The target is a DUF6891 domain-containing protein from bacteria.

Target sequence: MNDTDKSILDTIKMWIWSGFYDRDEVNEMIDDILEDDCDEAFLRSAIGLEFDKKSLAEASWPEETDCDRLDRAFESLNSNGIIALHNAGYTLSDGITGVSEVLDKIGSDCISGYCFYHGQDVKSAVAGGGLMIAFGDLGDDKPKKAEIGATVRKMLEKHGFNVEWNGDTETRLNIPELDWKRKLSV

Starting binder, a 65-residue minibinder: MVNLADFLERLIAELMSGNPTRRDRRRAKKLEAFLEILRASGRANRRLSPREALSLYVRIFYGRR

Here is the predicted structure of the unmutated complex.
């Protein structure tokens, strides 16, 4: 197995264990990263095998995982006028774009702020590195941004998370002990 | 307040606007199937508050389906 095959395989595993993509989606997404020197037949067979491995693991997971608690925390934030986005693109800039798109559709009258994590954050969480969550207000108002950070922190803590944050609006919230176990929806 | 069917139709149209990705087309297809079910059950004309619309939008594009 060459370095290209190993890199693509690592990416496939991250996609599968993230819990955001089903088998058909991963088979489509691999089309965009295959290279001429890779073993395509091996890599495609690995998709099925890794999904089977994850399916077996899901059967052994707790009925309620940290990802289920995160889902509920984000649903509560959204219900309370804080935009809370899962897997918002791949970068911080993509997450901000996602927030802007929500505001374009919904308007800002009922919205006080936002939070999100993106694909690079998911990659770290799948690898056991915890989860970082960005947040902000809708303007450029440091006291309001701090209030949003505190509100998001409190909601996460209510759902059982240990949140590390020093109160600095130029940093992100961190959940270092989040155990990333996201079941694929049925 | 917005009509649920009108909101879903607008989301479908936006997914399919410009150069939709494979993921965009897949999401649009699932939304169309959901809208068909709502129409068949007489639930498509429900009104949504702004916060309900937010929750639905986020669920469709960023979260649980």
């Amino acid at each position: 197995m060459n370095d290209t095959d190993k890199s693509i395989l690592d990416t496939i595993k991250m996609w599968i264990w993230s819990g955001f993509y089903d088998r058909d989606e991963v088979n489509e997404m691999i089309d965009d990263i295959l290279e001429d020197d890779c073993d395509e037949a091996f890599l495609r067979s690995a998709i099925g095998l890794e999904f089977d491995k994850k399916s077996l693991a899901e059967a052994s997971w707790p009925e309620e995982t940290d990802c289920d608690r995160l889902d509920r925390a984000f649903e509560s934030l959204n219900s309370n006028g804080i935009i809370a986005l899962h897997n918002a693109g791949y970068t911080l800039s993509d997450g901000i774009t996602g927030v802007s798109e929500v505001l374009d559709k919904i308007g800002s009258d009922c919205i006080s702020g936002y939070c999100f994590y993106h694909g690079q954050d998911v990659k770290s969480a799948v690898a056991g590195g915890g989860l970082m969550i960005a947040f902000g207000d809708l303007g450029d108002d440091k006291p309001k941004k701090a209030e949003i950070g505190a509100t998001v922190r409190k909601m996460l803590e209510k759902h059982g998370f240990n949140v590390e944050w020093n109160g600095d609006t130029e940093t992100r919230l961190n959940i270092p002990e989040l155990d990333w176990k996201r079941k694929l929806s049925v | 307040m917005v009509n649920l069917a009108d909101f879903l139709e607008r989301l479908i149209a936006e997914l399919m606007s410009g150069n939709p990705t494979r993921r965009d087309r897949r999401r649009a297809k699932k939304l169309e199937a959901f809208l068909e079910i709502l129409r068949a059950s007489g639930r498509a004309n429900r009104r949504l508050s702004p916060r309900e619309a937010l929750s639905l939008y986020v669920r469709i594009f960023y979260g649980r389906r």

Every structure described here, and every effect of a mutation, was inferred from a computer model's view of the interface; nothing was measured.

The first mutant paired R to E at position 26 with A to D at position 53. In the starting design, which served as the reference, R26 sat on the binder's second helix, lightly touching the target's acidic D24, E25 and E28. A53, on the third helix, grazed the target's I106. The R26E/A53D variant is predicted to bind much less strongly, so the reference stayed as it was. No reliable pose was predicted, so there are no new contacts to read. A likely factor is charge: E26 would put a negative side chain beside three target acids, although A53D may have contributed too.

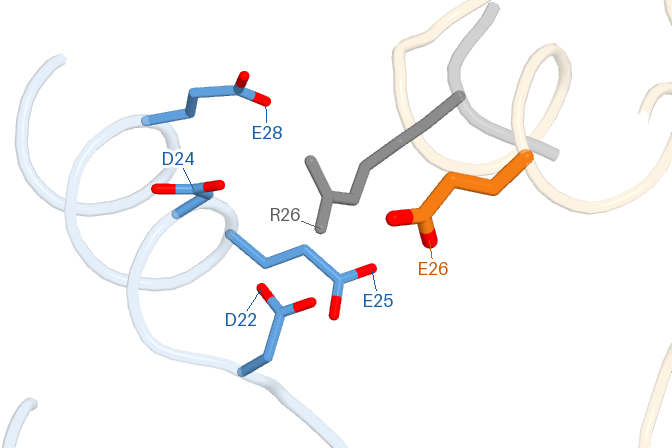
R26E near target residues D22, D24, E25 and E28, with the old side chain in gray, the new one in orange and the target's residues in blue. Dashes in these pictures mark polar contacts in a single prediction; the discussion ignores those that don't recur across predictions.

The second mutant changed two neighbors on helix 2: R to Q at position 22 and R to K at position 23. In the reference, R22 lay against the target's E28 and formed a salt bridge with D31, while R23 made only slight contact with E25. As far as binding the target goes, R22Q with R23K is predicted to be detrimental, and the reference was kept. Q22 was left with a faint contact to D24, while K23 settled against E25. One position lost contact and the other gained it, so the contacts alone do not settle the cause.

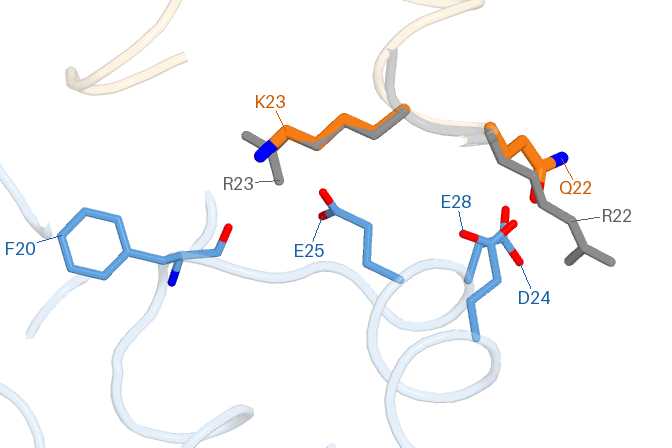
R22Q and R23K near target residues F20, D24, E25 and E28, with the old binder laid onto the new pose.

Next came R to Y at position 51, on helix 3, with R to I at position 65, in the C-terminal tail. R51 had rested on the target's N80 and G81, its side chain hydrogen-bonding to the backbone of C110; R65 only brushed D22. The R51Y/R65I variant, set against the reference, is predicted to be an equivalent binder of the target, and it was not carried forward. Y51 lay across S79, N80, G81 and C110, I65 found no lasting partner, and R64 picked up a contact with S185. The tyrosine's broad ring probably made up in surface contact for the lost hydrogen bond.

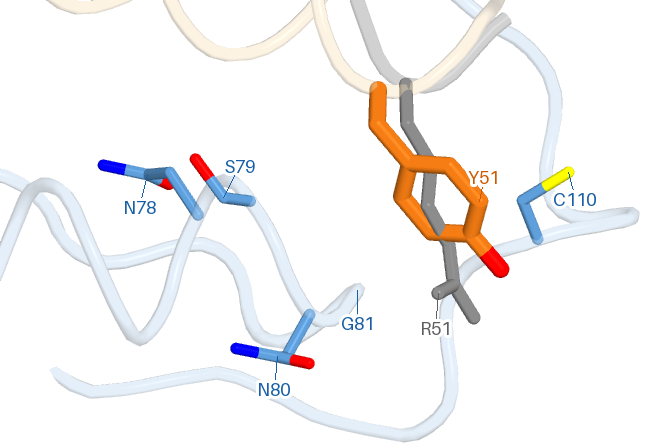
R51Y near target residues N78, S79, N80, G81 and C110.

The fourth mutant carried Y to T at position 62, near the end of helix 3, and G to Q at position 63, just beyond it. Y62 had nestled against the target's L85 and A88, and G63 sat lightly by H86 and R182. The Y62T/G63Q variant is predicted to bind much less strongly, and the reference did not change. The model gave no dependable pose. Threonine is far smaller than tyrosine and has no ring to cover L85 and A88, a plausible cause, though G63Q cannot be excluded.

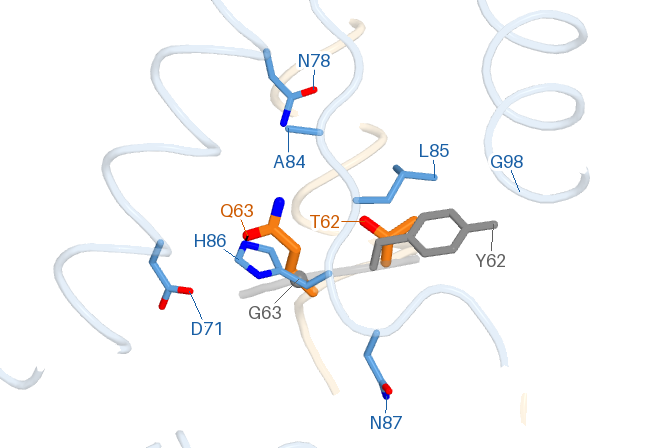
Y62T and G63Q near target residues D71, N78, A84, L85, H86, N87 and G98.

The next pair was S to V at position 55, on helix 3, and R to G at position 64, in the tail. S55 had touched the target's N78 and S79 only lightly, whereas R64 formed salt bridges with D68 and D71. As far as binding the target goes, S55V with R64G is predicted to be beneficial, and both mutations entered the reference. V55 now sat firmly against N78 and S79, and R51 gained a side-chain hydrogen bond to the backbone of S79. G64 kept only faint contacts with F20, H86 and R182, and L54 lost its contact with N78. Valine's greasier side chain may explain the gain; what R64G did alone is unresolved.

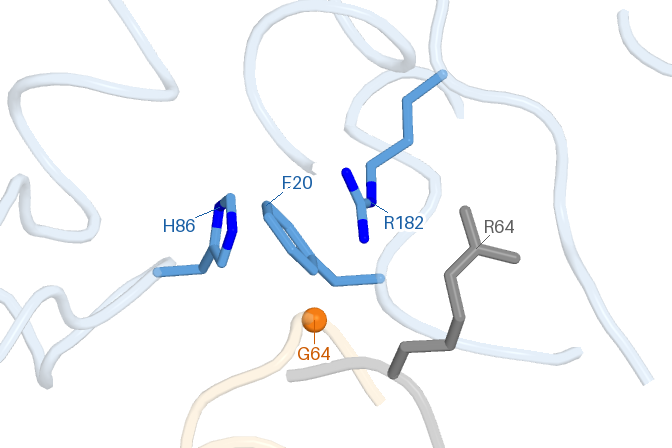
R64G near target residues F20, H86 and R182, with the old binder laid onto the new pose.

Two helix 3 positions changed next: R to L at position 51 and L to W at position 54. R51 was hydrogen-bonding to the backbones of S79 and C110 and resting on N80, G81 and C110, while L54 sat against I111. The R51L/L54W variant, set against the reference, is predicted to be a much weaker binder of the target, and it was dropped. L51 retained only slight contact with N78 and S79. W54 reached N78, G81, I82, I83, V102, I106 and I111, yet F7 on helix 1 lost its contact with I106. Perhaps the bulky indole crowded its surroundings; more contact did not mean a better prediction.

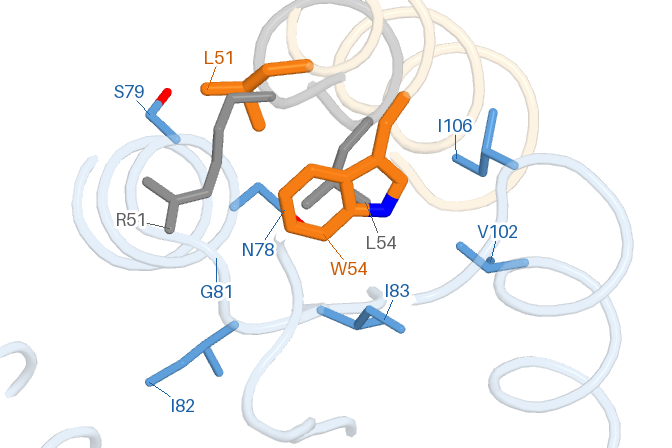
R51L and L54W near target residues N78, S79, G81, I82, I83, V102 and I106.

The seventh mutant combined E to M at position 14, on helix 1, with R to I at position 59, on helix 3. Each old residue held a salt bridge: E14 with the target's K105, R59 with its E75. The E14M/R59I variant is predicted to bind less strongly, so the reference was retained. M14 still lay against K105 but without the charge pairing, and I59 had no steady partner. The uncharged methionine's failure to pair with K105 is a reasonable explanation, though R59I may have contributed.

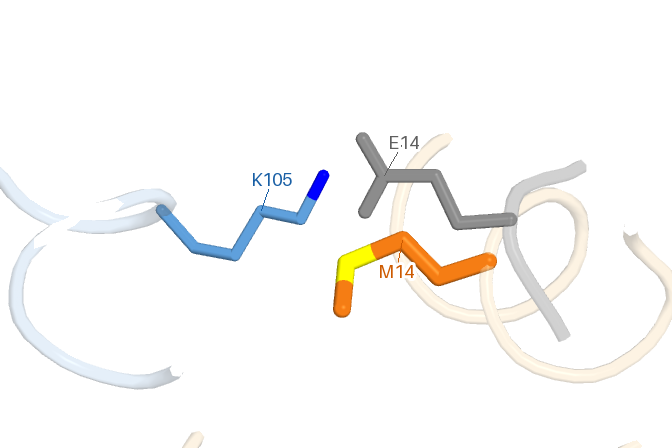
E14M near target residue K105.

E to D at position 14 was then tried with R to P at position 51. E14 again began with its K105 salt bridge, and R51 with its hydrogen bonds to the S79 and C110 backbones and its contacts with N80, G81 and C110. As far as binding the target goes, E14D with R51P is predicted to be neutral, and the reference stood. D14 preserved the salt bridge, as its like charge would suggest. P51 kept only C110. Why losing the arginine's other contacts cost so little is not evident from the contacts.

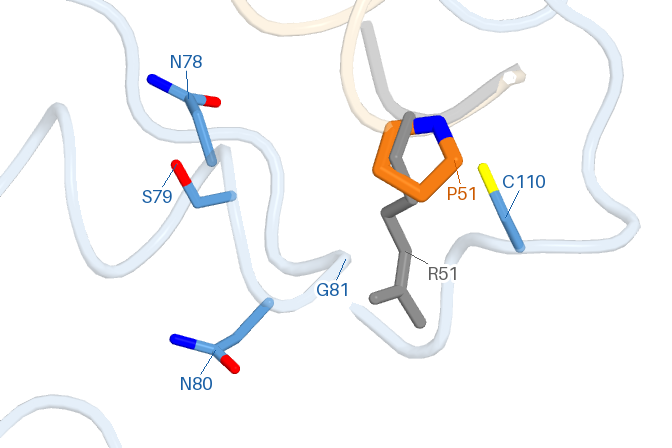
R51P near target residues N78, S79, N80, G81 and C110.

On helix 2, the next mutant had R to A at position 22 and R to K at position 26. In the reference both arginines formed salt bridges with the target's E28, and R22 also lay against it. The R22A/R26K variant, set against the reference, is predicted to be a stronger binder of the target, and both mutations were carried forward. K26 paired with D22 and D24, R25 took up the salt bridge with E28, and the backbone of A22 hydrogen-bonded to E28. The positive charges now engaged more of the acidic patch, which may be why the prediction improved.

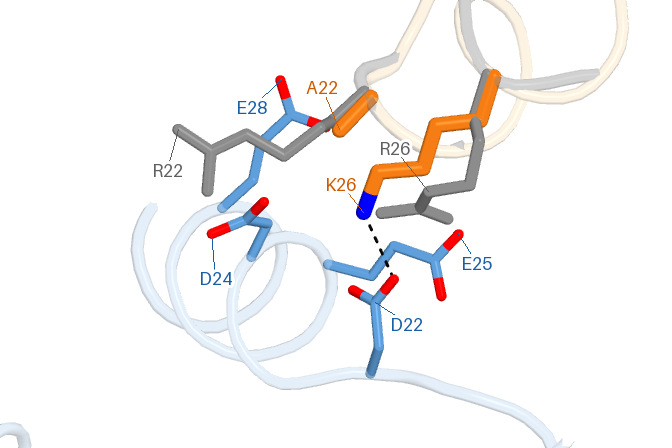
R22A and R26K near target residues D22, D24, E25 and E28, with the old binder laid onto the new pose.

The tenth mutant took V to D at position 55 and Y to H at position 62. V55 was seated against N78 and S79. Y62 contacted L85, A88 and G98, hydrogen-bonded to E101, and shared a backbone-to-backbone hydrogen bond with H86. The V55D/Y62H variant is predicted to bind much less strongly, and the reference was unchanged. D55 had no steady contact; H62 kept L85 and the H86 backbone bond but lost the rest. The smaller histidine ring fills less space, and a charged aspartate is a poor substitute for valine, so either could have done harm.

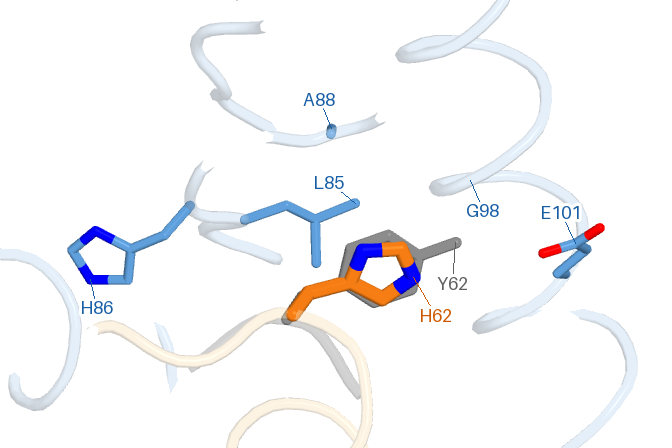
Y62H near target residues L85, H86, A88, G98 and E101.

R to P at position 51 returned, now with R to E at position 59. R51 held the S79 and C110 backbones and lay on S79, N80 and G81; R59 had its salt bridge with E75. As far as binding the target goes, R51P with R59E is predicted to be neutral, and the reference remained. P51 touched C110, E59 had no lasting contact, and R65 lost S185. Glutamate cannot form a salt bridge with E75, so that interaction looks dispensable here, at least alongside P51.

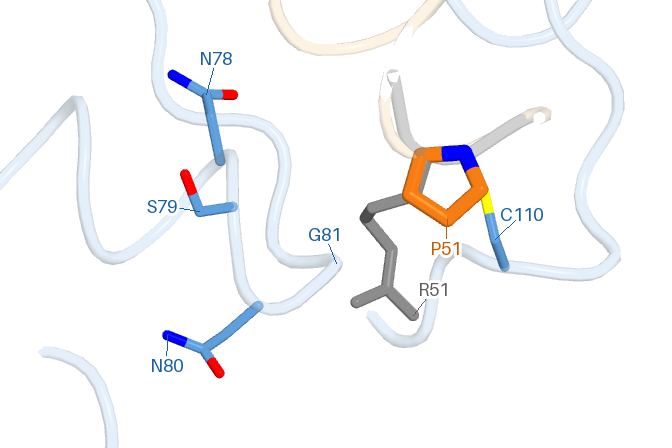
R51P near target residues N78, S79, N80, G81 and C110.

Then came R to N at position 51 with V to A at position 55. R51 started with the same backbone hydrogen bonds and contacts, and V55 with N78 and S79. The R51N/V55A variant, set against the reference, is predicted to be a weaker binder of the target, and it was set aside. N51 only skimmed N78, S79, G81 and C110, and A55 kept N78 alone. Alanine is smaller than valine, which probably thinned the contact at 55; how much N51 added to the loss is unclear.

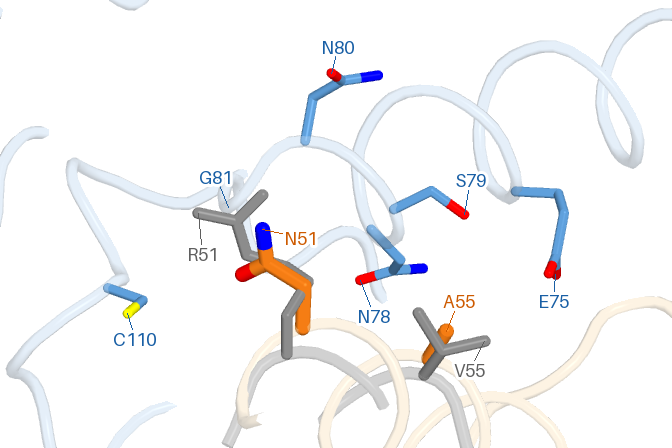
R51N and V55A near target residues E75, N78, S79, N80, G81 and C110.

The thirteenth mutant had R to E at position 51 and L to I at position 54. R51's contacts were as before, and L54 sat against I111. The R51E/L54I variant is predicted to bind less strongly, and the reference held. E51 rested on C110 without the backbone hydrogen bonds, while I54 contacted both I106 and I111. The contacts do not explain the drop: I54 lost none, and P51 had held level with the same single contact to C110.

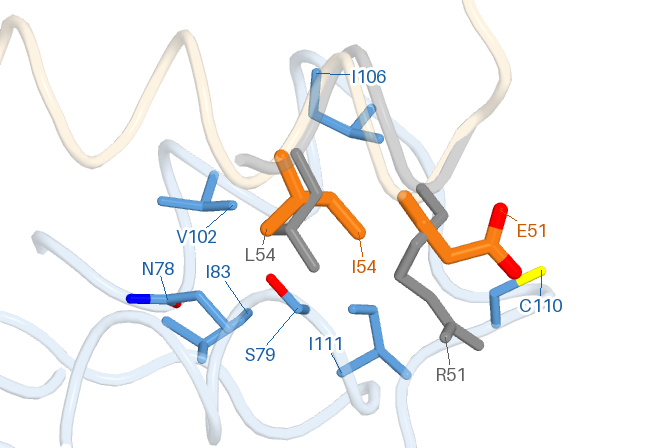
R51E and L54I near target residues N78, S79, I83, V102, I106, C110 and I111.

R to I at position 25, on helix 2, was paired with L to F at position 54. R25 had its salt bridge with E28, and L54 its contact with I111. As far as binding the target goes, R25I with L54F is predicted to be strongly detrimental, and the reference was kept. I25 had no steady contact. F54 spread over N78, I83, V102, I106 and I111, but F7 lost I106, P50 lost C110 and K26 lost its salt bridge with D24. The uncharged isoleucine cannot pair with E28, and the larger ring at 54 may have disturbed its neighbors.

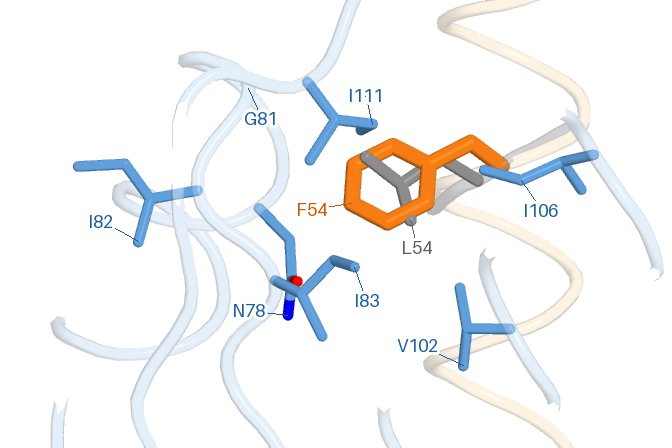
L54F near target residues N78, G81, I82, I83, V102, I106 and I111.

Next, E to Y at position 14 was joined by Y to M at position 57, on helix 3. E14 formed the salt bridge with K105, and Y57 lay against V102 and K105. The E14Y/Y57M variant, set against the reference, is predicted to be a weaker binder of the target, and neither mutation was adopted. Y14 still contacted K105, and M57 added I106 to its old partners. The missing charge pair at K105 is the simplest explanation, though Y57M may have played a part.

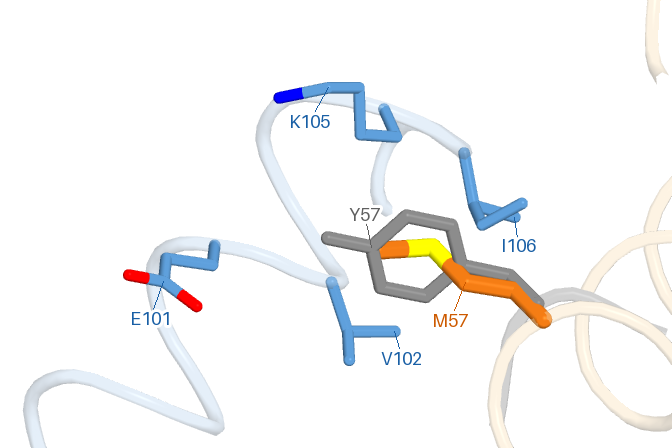
Y57M near target residues E101, V102, K105 and I106.

The sixteenth mutant placed R to D at position 59 and Y to L at position 62. R59 had its salt bridge with E75, and Y62 its contacts with L85, A88 and G98 plus the hydrogen bonds to E101 and H86. The R59D/Y62L variant is predicted to bind much less strongly, and the reference stayed. D59 found no steady contact, and L62 touched only H86. Leucine has neither the ring nor the hydroxyl of tyrosine, a likely source of much of the loss.

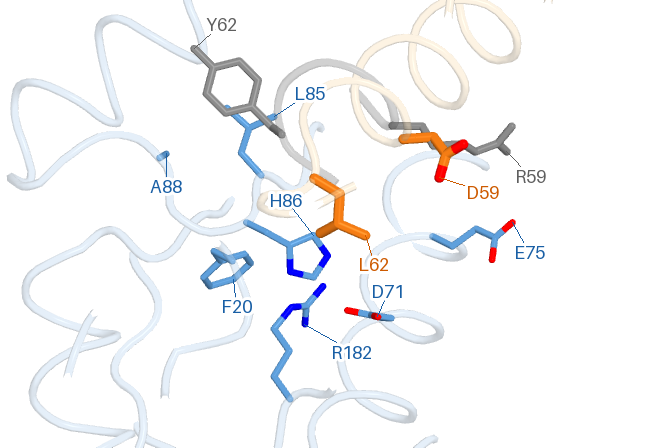
R59D and Y62L near target residues F20, D71, E75, L85, H86, A88 and R182.

The overall best was therefore the reference carrying R22A, R26K, S55V and R64G, predicted to bind far more strongly than the starting design.

Final binder: MVNLADFLERLIAELMSGNPTARDRKRAKKLEAFLEILRASGRANRRLSPREALVLYVRIFYGGR

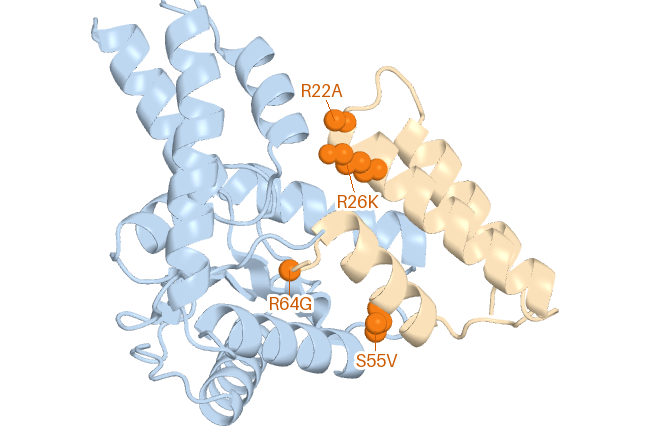
The whole final complex, with the target in pale blue, the binder in pale orange and the side chains that differ from the start as orange spheres.

What the predictions favor is a binder whose third helix carries most of the interface and whose first two helices supply mainly charge. Position 62 wants tyrosine, against L85, A88, G98 and E101: threonine, histidine and leucine all came out far worse, though never tested alone. Position 55 favors a compact hydrophobic residue such as valine beside N78 and S79; aspartate and alanine appeared only in weaker pairs. Position 54 is best left as leucine near I111, since mutants with tryptophan, phenylalanine or isoleucine all fell behind, even where contacts increased.

Helix 2 should present positive charge to D22, D24 and E28, with lysine at 26 and arginine at 25, and an acid at 26 is best avoided. Position 22 need not be charged: alanine came with a gain, glutamine with a loss. Position 14 wants an acid for K105; aspartate served as well as glutamate in its one pairing, while methionine and tyrosine came with losses. Position 51 is more forgiving: tyrosine and proline held level, but leucine, asparagine and glutamate appeared in weaker pairs. The evidence at 59 is mixed, so its salt bridge with E75 is a weaker guide. Most of these lessons rest on paired mutations, and single changes would be the way to test them.